Designing a minibinder for a DUF6970 domain-containing protein

How can a binder cover exposed aromatic and aliphatic side chains while also satisfying the acidic and basic groups scattered among them? That is the problem posed by this site on a DUF6970 domain-containing protein from Hymenobacteraceae.

The target sequence, which may be one domain of the protein: MKKEILTLLFAISFLTGCEDLDIAPGVPNCLEDKIKTLKKMSPCDTGNSVREFSFQDETVYVLSPGNCLRDGSAEVIDSDCNTLGKLGGLAGNDEINGVVFHTNATFVRTVWED

The starting binder, with 88 residues and three helices: NPRSRAAFLAMLARIKAQPNPEERRRELLKEVYILRFEIQMIQEDLKQLRRKLKQPKGNKDKIRRKIRRAKRRLAETQIELRMVEEEL

In silico complex, binder last:
């Protein structure tokens, strides 16, 4: 996984020029690979995003596909890019670590969006 | 976005078809909380973008495009919230 993402980044730099993902500063280095995976898997051309929250006294990131399909699911990861769970989807899940995310998380900023 | 609007309307129709009135109300209130949460996030994004626009550095045209996009999302989300609230 890490090697495939590094190879893709390297090839993109040589072939497509210097187009930047415009990721906010001070985020984990692993987040770029997660963003590239999100863009690849999302059916939406735009509206994909990564948002930073404070949740249970930890920094977490929510990787959301665009809303061109309302039933998409958003991955929640910690600052080491480990998956904590998913929000939404067909099951309509709203819990991470056994608690409702929206009422227990504080929005900090959008760290990337396309 | 036509696809996003259709998906929202289908979700709202499904909730309205719920025969149990207490469950229908619970689902509507859940959607109110989600939409209000999204509105707060868009408003914070706009606040941060407007601060960036006032700085001497940065691509102003890109920032202005992001602001226009966020304003459209805000207006659309506010309409969705009103539609859900009208079913309560």
């Amino acid at each position: 996984m890490k090697k495939e993402i590094l190879t893709l980044l390297f090839a993109i730099s040589f072939l497509t020029g210097c187009e930047d993902l415009d990721i906010a500063p001070g985020v984990p280095n692993c987040l770029e690979d997660k963003i590239k995976t999100l863009k690849k898997m999302s059916p939406c051309d735009t509206g994909n995003s990564v948002r930073e929250f404070s949740f249970q006294d930890e920094t977490v990131y929510v990787l959301s596909p665009g809303n061109c399909l309302r039933d998409g699911s958003a991955e929640v990861i910690d600052s080491d890019c480990n998956t904590l769970g998913k929000l939404g989807g067909l099951a309509g899940n709203d819990e991470i670590n056994g608690v409702v995310f929206h009422t227990n998380a504080t929005f900090v900023r959008t760290v990337w969006e396309d | 976005n036509p696809r996003s609007r259709a998906a929202f309307l289908a979700m709202l129709a499904r909730i309205k078809a719920q025969p149990n009135p207490e469950e229908r109300r619970r689902e509507l209130l859940k959607e109110v909380y989600i939409l209000r949460f999204e509105i707060q996030m868009i408003q914070e994004d706009l606040k941060q973008l407007r601060r960036k626009l006032k700085q001497p550095k940065g691509n102003k045209d890109k920032i202005r495009r992001k602001i226009r996009r966020a304003k459209r999302r805000l207006a659309e989300t506010q309409i969705e919230l009103r539609m859900v609230e009208e079913e309560l």

All structures and binding effects here are computed predictions, and none is an experimental finding. Each mutant is made from, and compared with, the incumbent, meaning the best design so far. Replacements are always in the binder, and the target's residues are marked as such.

1. What happens with Ile34Val, Glu38Lys and Lys66Ser? Ile34 grazes target His102, while Glu38 and Lys66 form salt bridges with target Arg51 and Asp22, respectively. Prediction: The set is expected to reduce affinity. No reliable binding pose emerges. Removing both bridges and placing a lysine near target Arg51 are plausible causes, though their effects cannot be separated.

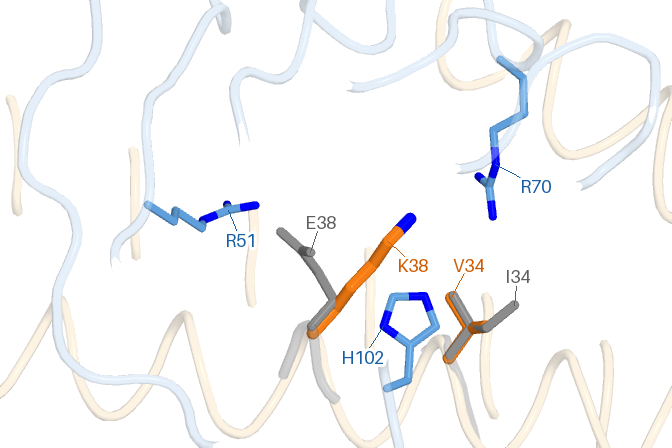
Glu38Lys and Ile34Val, overlaid on the earlier pose, near target Arg51, Arg70 and His102, with old side chains gray, new ones orange and target residues blue. Throughout, dashed lines are the polar contacts of just the one model drawn; the text counts only contacts that most of the models share.

2. How do Lys62Arg and Arg73Thr fare in helix 3? Lys62 pairs with target Asp22, and Arg73 pairs with target Glu113 while lying near the target's like-charged Arg51. Prediction: Reduced affinity is expected. The binder's placement becomes uncertain, so any relief of repulsion apparently fails to offset what is lost.

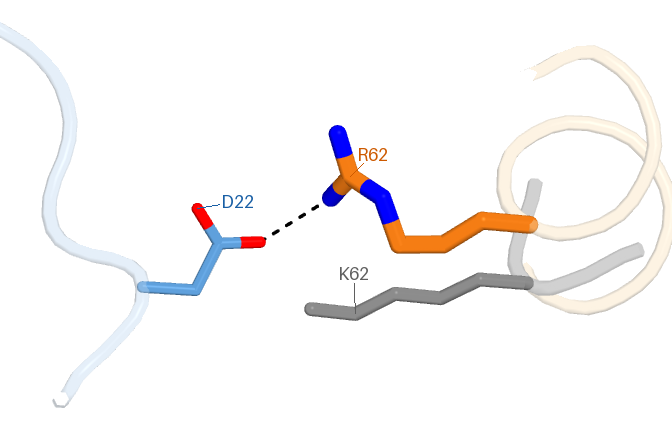
Lys62Arg beside target Asp22.

3. What follows from Phe37Gln with Arg69Thr? Phe37 rests against target Phe53 and His102, and Arg69 hydrogen-bonds to the backbone of target Asp114. Prediction: This pair is expected to reduce affinity. The complex is poorly defined, perhaps because glutamine cannot cover an aromatic patch as a ring does, or because threonine lacks arginine's reach.

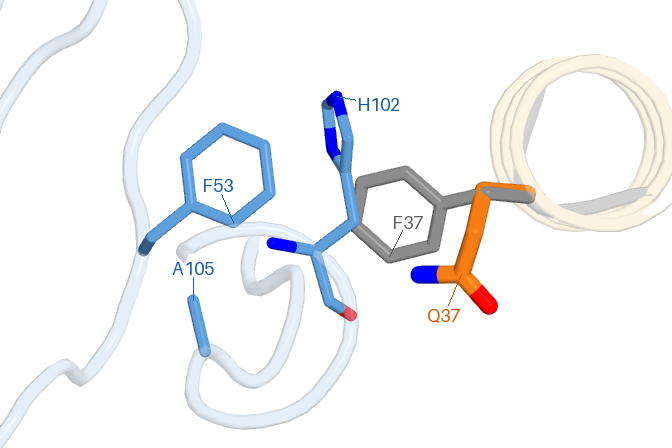
Phe37Gln, overlaid on the earlier pose, with target Phe53, His102 and Ala105.

4. What about Glu38Asp and Glu80Ala? These glutamates form salt bridges with target Arg51 and Arg70, respectively. Prediction: The expected effect is reduced affinity, with no dependable pose. Shortening one acid and removing the other may leave both arginines poorly paired.

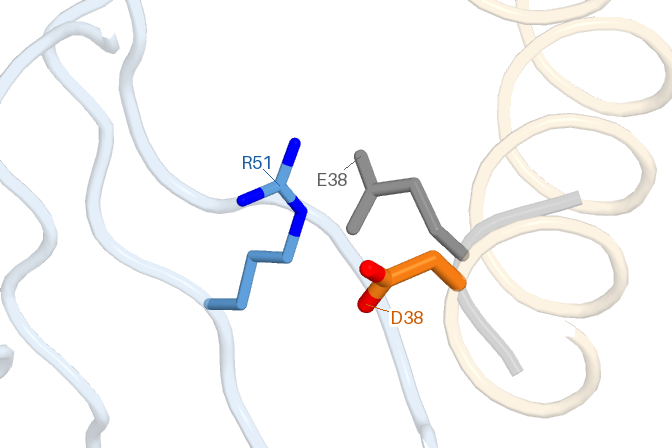
Glu38Asp beside target Arg51.

5. What do Ala7Gln, Asp45Trp and Gln48Trp do together? Ala7 sits against target Arg70, Asp45 hydrogen-bonds to target Thr110, and Gln48 brushes target Val108 and Arg109. Prediction: They are expected to reduce affinity. The binder finds no clear position, possibly because the larger side chains crowd the interface.

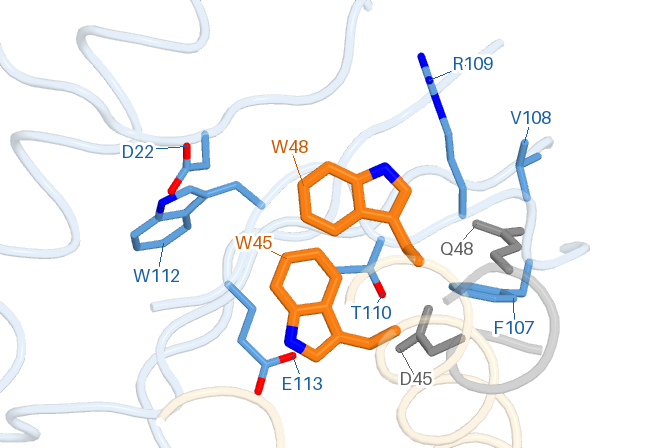
Asp45Trp and Gln48Trp near target Phe107, Val108, Arg109, Thr110 and Glu113.

6. What does Lys66His do alone? Lys66, in helix 3, makes a salt bridge with target Asp22. Prediction: This replacement is expected to reduce affinity. The pose is unresolved, but histidine, being shorter and mostly neutral, is probably a poor partner for the aspartate.

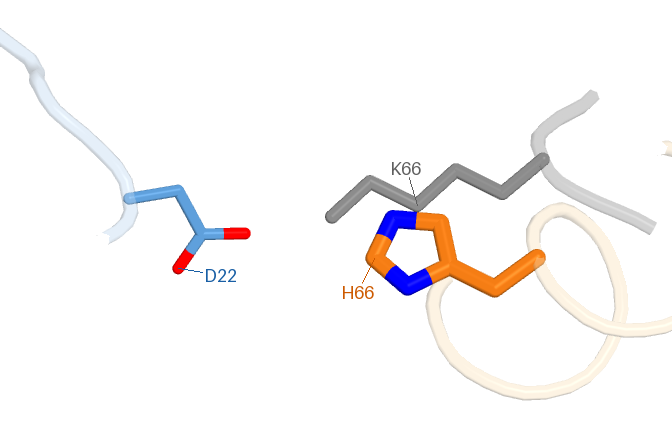
Lys66His beside target Asp22.

7. How do Asn1Ser, Met41Leu and Glu44Ile fare? Asn1 skims target Asn67, Met41 lies across target Arg51, Phe53 and Phe107, and Glu44 also meets that last ring. Prediction: Affinity is expected to stay about the same, and the incumbent remains. In a shifted pose, Leu41 loses target Phe53, Ile44 keeps target Phe107, and Ser1 has no steady partner. New helix 1 contacts may offset the loss of the bridge from binder Lys30 to target Asp94.

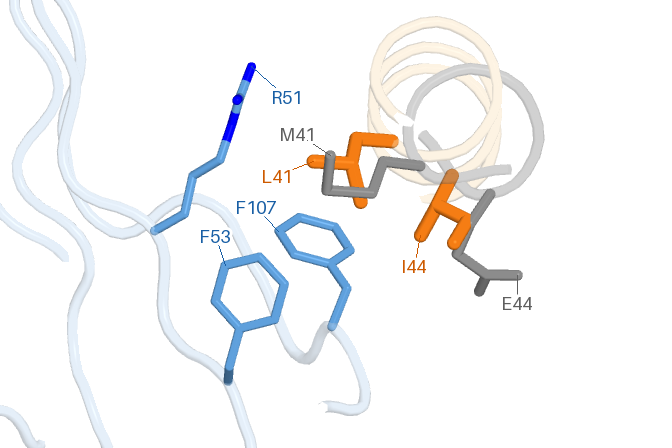
Met41Leu and Glu44Ile with target Arg51, Phe53 and Phe107.

8. What comes of Asp45Gln with Arg73Met? Asp45 bonds to target Thr110 near the target's acidic Glu113, which Arg73 bridges while lying close to target Arg51. Prediction: Together they are expected to reduce affinity. No trustworthy pose results, suggesting that these charged residues contribute more than their like-charged neighbors cost them.

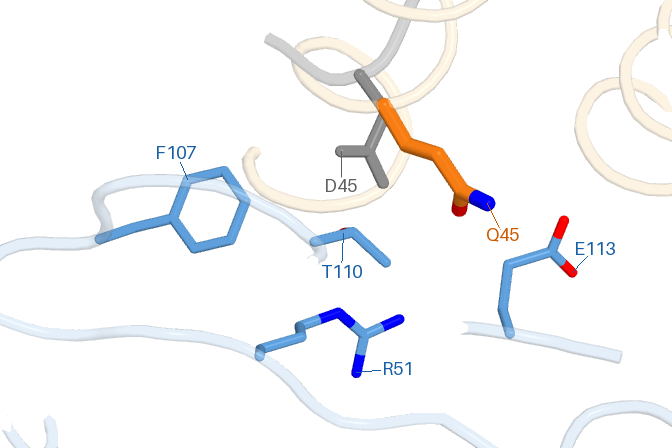
Asp45Gln among target Arg51, Phe107, Thr110 and Glu113.

9. What happens with Glu27Met and Met41Phe in helix 2? Glu27 has no lasting target contact, while Met41 covers target Arg51, Phe53 and Phe107. Prediction: The pair is expected to enhance affinity greatly, and this mutant becomes the incumbent. Phe41 meets the same partners, and Met27 remains unengaged. Binder Arg69 gains a salt bridge to target Glu113, while binder Lys30, Glu38 and Arg73 lose bridges. The ring may fill the aromatic patch better, but neither replacement is tested alone.

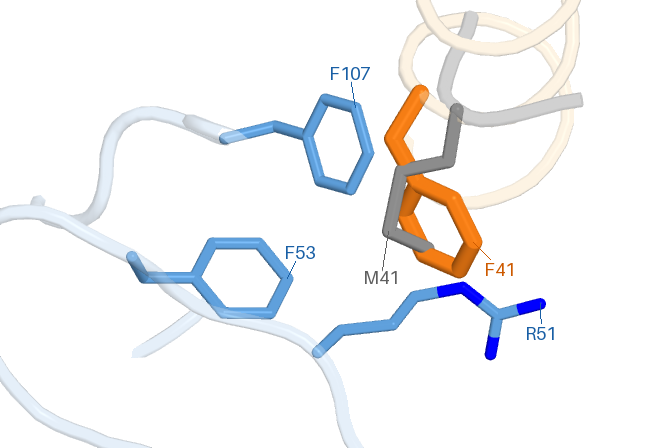
Met41Phe with target Arg51, Phe53 and Phe107.

10. What is the effect of Phe8Gln? Phe8, in helix 1, only brushes target Arg70. Prediction: Sharply reduced affinity is expected, and the binder has no settled placement. So light a contact hardly explains this; the ring may also support the binder's own helices.

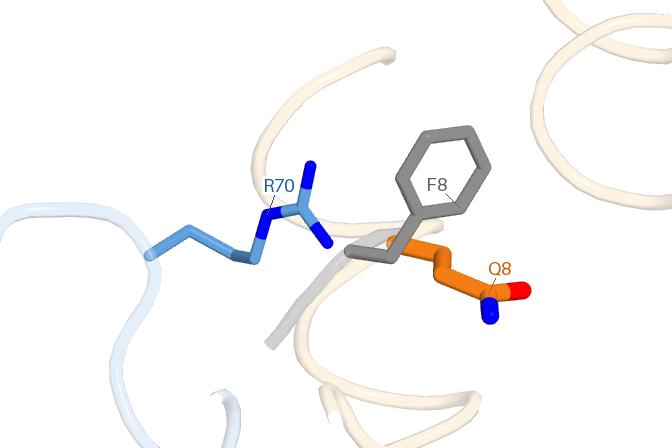
Phe8Gln, overlaid on the earlier pose, near target Arg70.

11. What about Phe37Val with Glu44Ile? Phe37 nestles among target Phe53, Phe101 and His102, and Glu44 leans on target Phe107. Prediction: They are expected to reduce affinity greatly, leaving no credible pose. Since Ile44 is tolerated in mutant 7, loss of the ring at position 37 is the likelier cause.

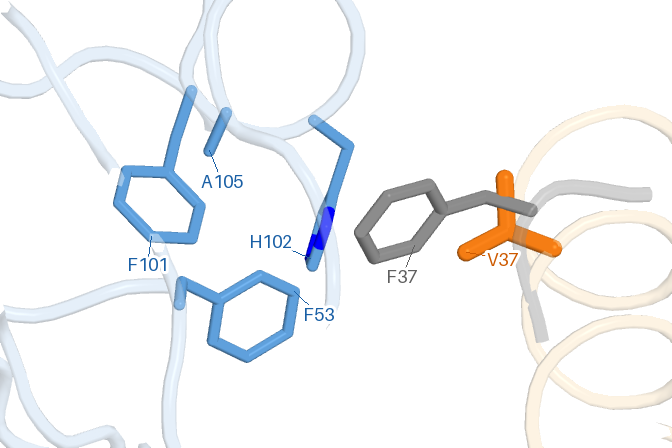
Phe37Val with target Phe53, Phe101, His102 and Ala105.

12. How do Glu31Ser, Tyr33Arg and Phe41Lys fare? Glu31 grazes target Arg70, Tyr33 grazes target His102, and Phe41 covers target Arg51, Phe53 and Phe107. Prediction: The combination is expected to reduce affinity. Ser31 hydrogen-bonds to the backbone of target Leu90 and Arg33 settles against target His102, but Lys41 brings positive charge beside target Arg51. That repulsion may outweigh the gains.

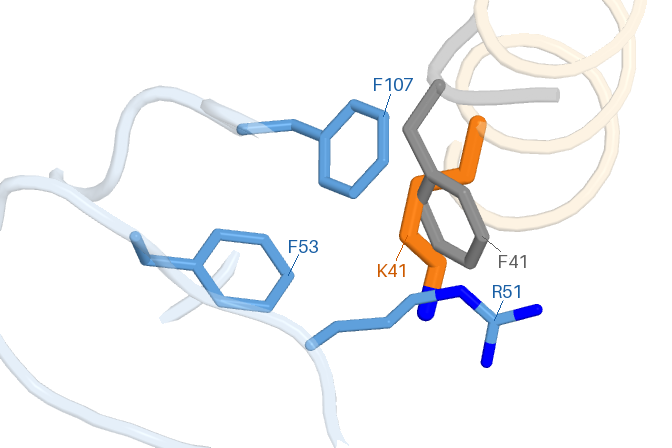
Phe41Lys with target Arg51, Phe53 and Phe107.

13. What does Leu35Phe do? Leu35, in helix 2, makes glancing contact with target Arg70. Prediction: Essentially unchanged affinity is expected, so the incumbent stays. Phe35 touches the arginine just as lightly, suggesting that the added bulk covers little more of the target.

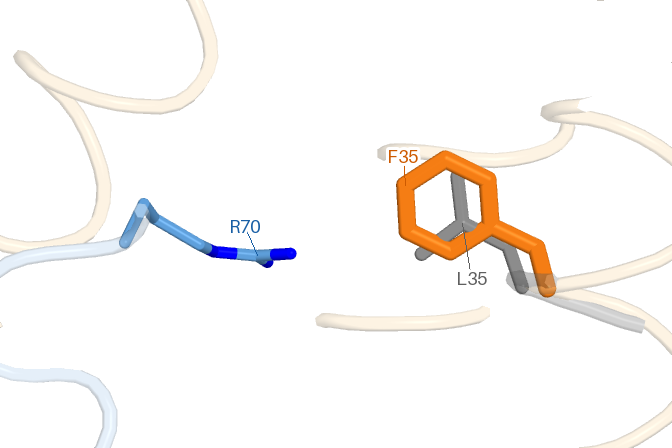
Leu35Phe near target Arg70.

14. What follows from Ala7Tyr, Phe8Met and Phe37Tyr? Ala7 meets target Leu69 and Arg70, Phe8 skims that arginine, and Phe37 contacts target Phe53, Phe101 and His102. Prediction: These replacements are expected to reduce affinity. The binder adopts a different pose, with Tyr7 and Met8 disengaged and Tyr37 against target Pro43 and Leu69. Leaving the aromatic patch may be the cost, though any of the three could drive the move.

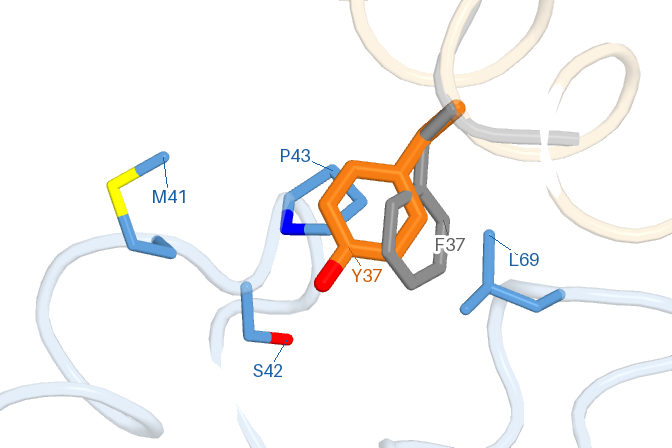
Phe37Tyr near target Met41, Ser42, Pro43 and Leu69, with the old binder overlaid on the new pose.

15. What is the effect of Phe8His? The original ring lightly touches target Arg70. Prediction: It is expected to reduce affinity greatly. His8 keeps that light touch, and binder Ala7 loses target Leu69, which explains little. Together with mutant 10, this suggests that position 8 needs a nonpolar side chain.

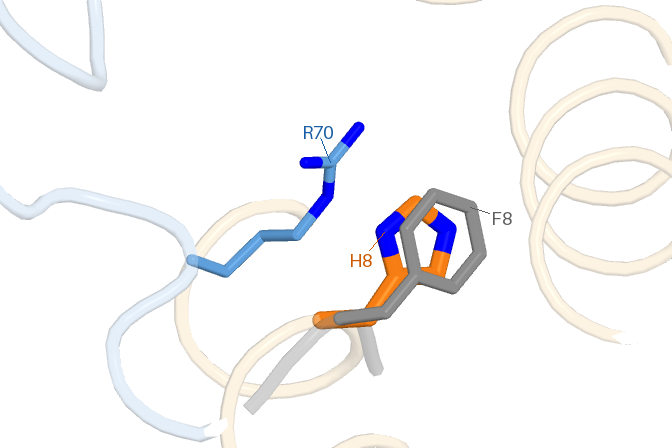
Phe8His near target Arg70.

16. What happens with Glu31Gln? Glu31, in helix 2, just reaches target Arg70. Prediction: Greatly enhanced affinity is expected, making this mutant the incumbent. Gln31 brushes target Gly89, Leu90 and Gly92. Binder Met11 now meets target Asp71, and binder Arg14 forms a salt bridge with that aspartate and rests on target Leu90, although binder Ala7 and Lys30 lose contacts. Removing the charge may let the binder settle against these loops, as the neutral Ser31 of mutant 12 also suggests.

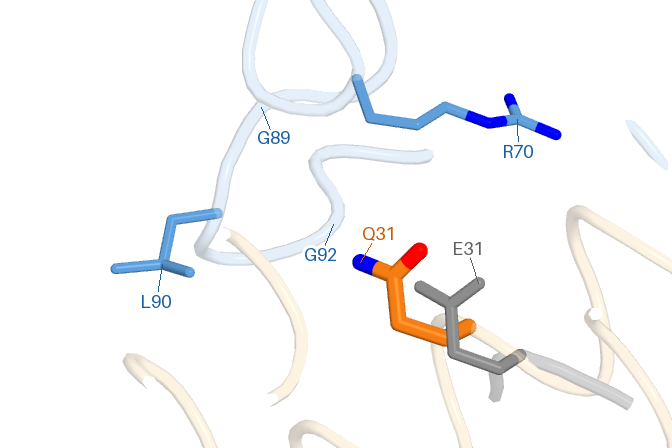
Glu31Gln with target Arg70, Gly89, Leu90 and Gly92.

17. How do Met11Phe, Phe41Ile and Asp45Glu fare? Met11 contacts target Arg70 and Asp71, Phe41 covers target Arg51, Phe53 and Phe107, and Asp45 touches target Phe107 and bonds to target Thr110. Prediction: The set is expected to enhance affinity and is carried forward. Phe11 extends to target Gly89 and Leu90, Ile41 keeps the same partners, and Glu45 adds a salt bridge to target Arg51. Binder Glu38 switches to that arginine from target Arg70. Broader loop coverage and the longer acid may both help, but no replacement is isolated.

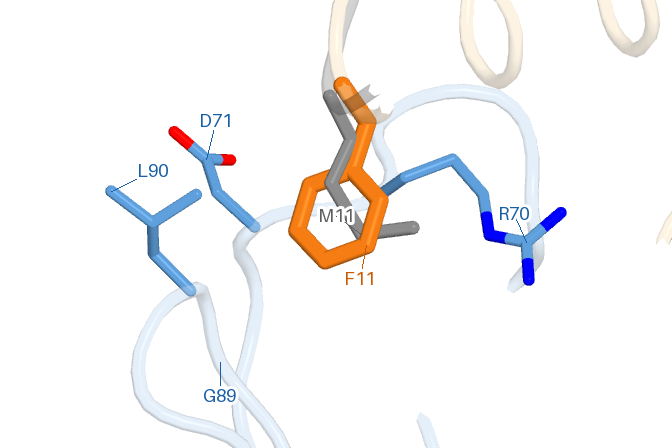
Met11Phe with target Arg70, Asp71, Gly89 and Leu90.

18. What does Phe11Gln do? Phe11, in helix 1, spans target Arg70, Asp71, Gly89 and Leu90. Prediction: The change is expected to reduce affinity sharply. Gln11 merely grazes target Arg70, and despite gains elsewhere, binder Arg14 loses its bridge to target Asp71 and binder Met27 leaves target Leu90. A nonpolar side chain here probably holds the binder against both loops.

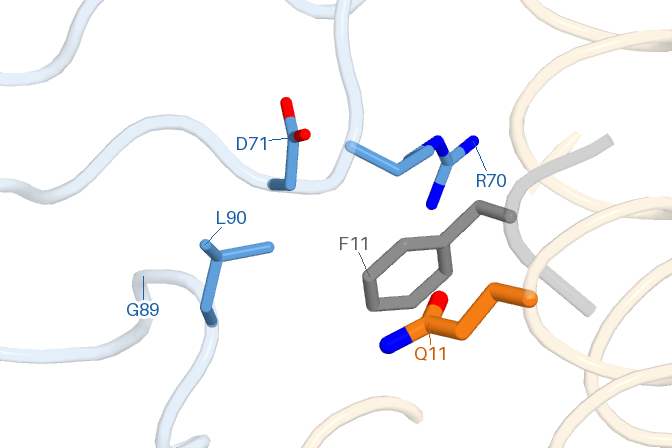
Phe11Gln with target Arg70, Asp71, Gly89 and Leu90.

The best design overall is mutant 17, which carries Met11Phe, Glu27Met, Glu31Gln, Met41Ile and Asp45Glu relative to the start. Together these are expected to enhance affinity greatly, and the interface is modelled with confidence.

Its sequence: NPRSRAAFLAFLARIKAQPNPEERRRMLLKQVYILRFEIQIIQEELKQLRRKLKQPKGNKDKIRRKIRRAKRRLAETQIELRMVEEEL

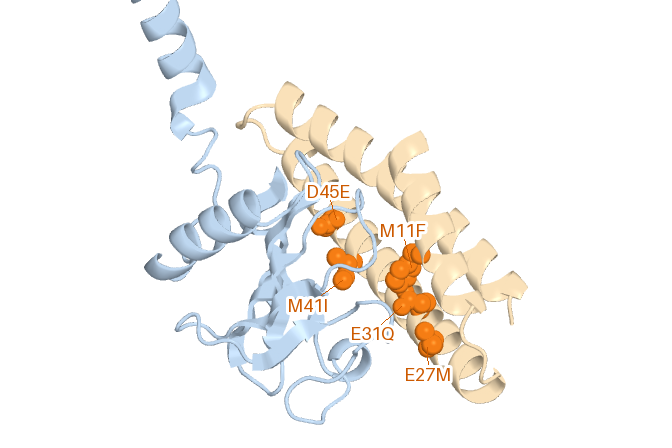
The whole final complex, with the target pale blue, the binder pale orange and side chains that differ from the start as orange spheres.

What does this target want from a binder? The predictions favor nonpolar cover in two places. Binder Phe37 and a hydrophobic residue at 41, such as isoleucine or phenylalanine, cover target Phe53, Phe101, His102 and Phe107. Binder Phe11 spans the loops bearing target Arg70 and Leu90, supported by phenylalanine at binder position 8 and neutral glutamine at 31.

Around these patches, the predictions favor complementary charges with long reach: binder Glu38 and Glu45 for target Arg51, binder Glu80 for target Arg70, binder Arg14 for target Asp71, binder Lys30 for target Asp94, and binder Lys62 and Lys66 for target Asp22. They disfavor polar residues at binder positions 8 and 11, glutamate at 31 and histidine at 66. With less certainty, since the replacements come in groups, they also argue against losing the phenylalanine at 37, placing positive charge at 38 or 41, and crowding 45 and 48 with tryptophan.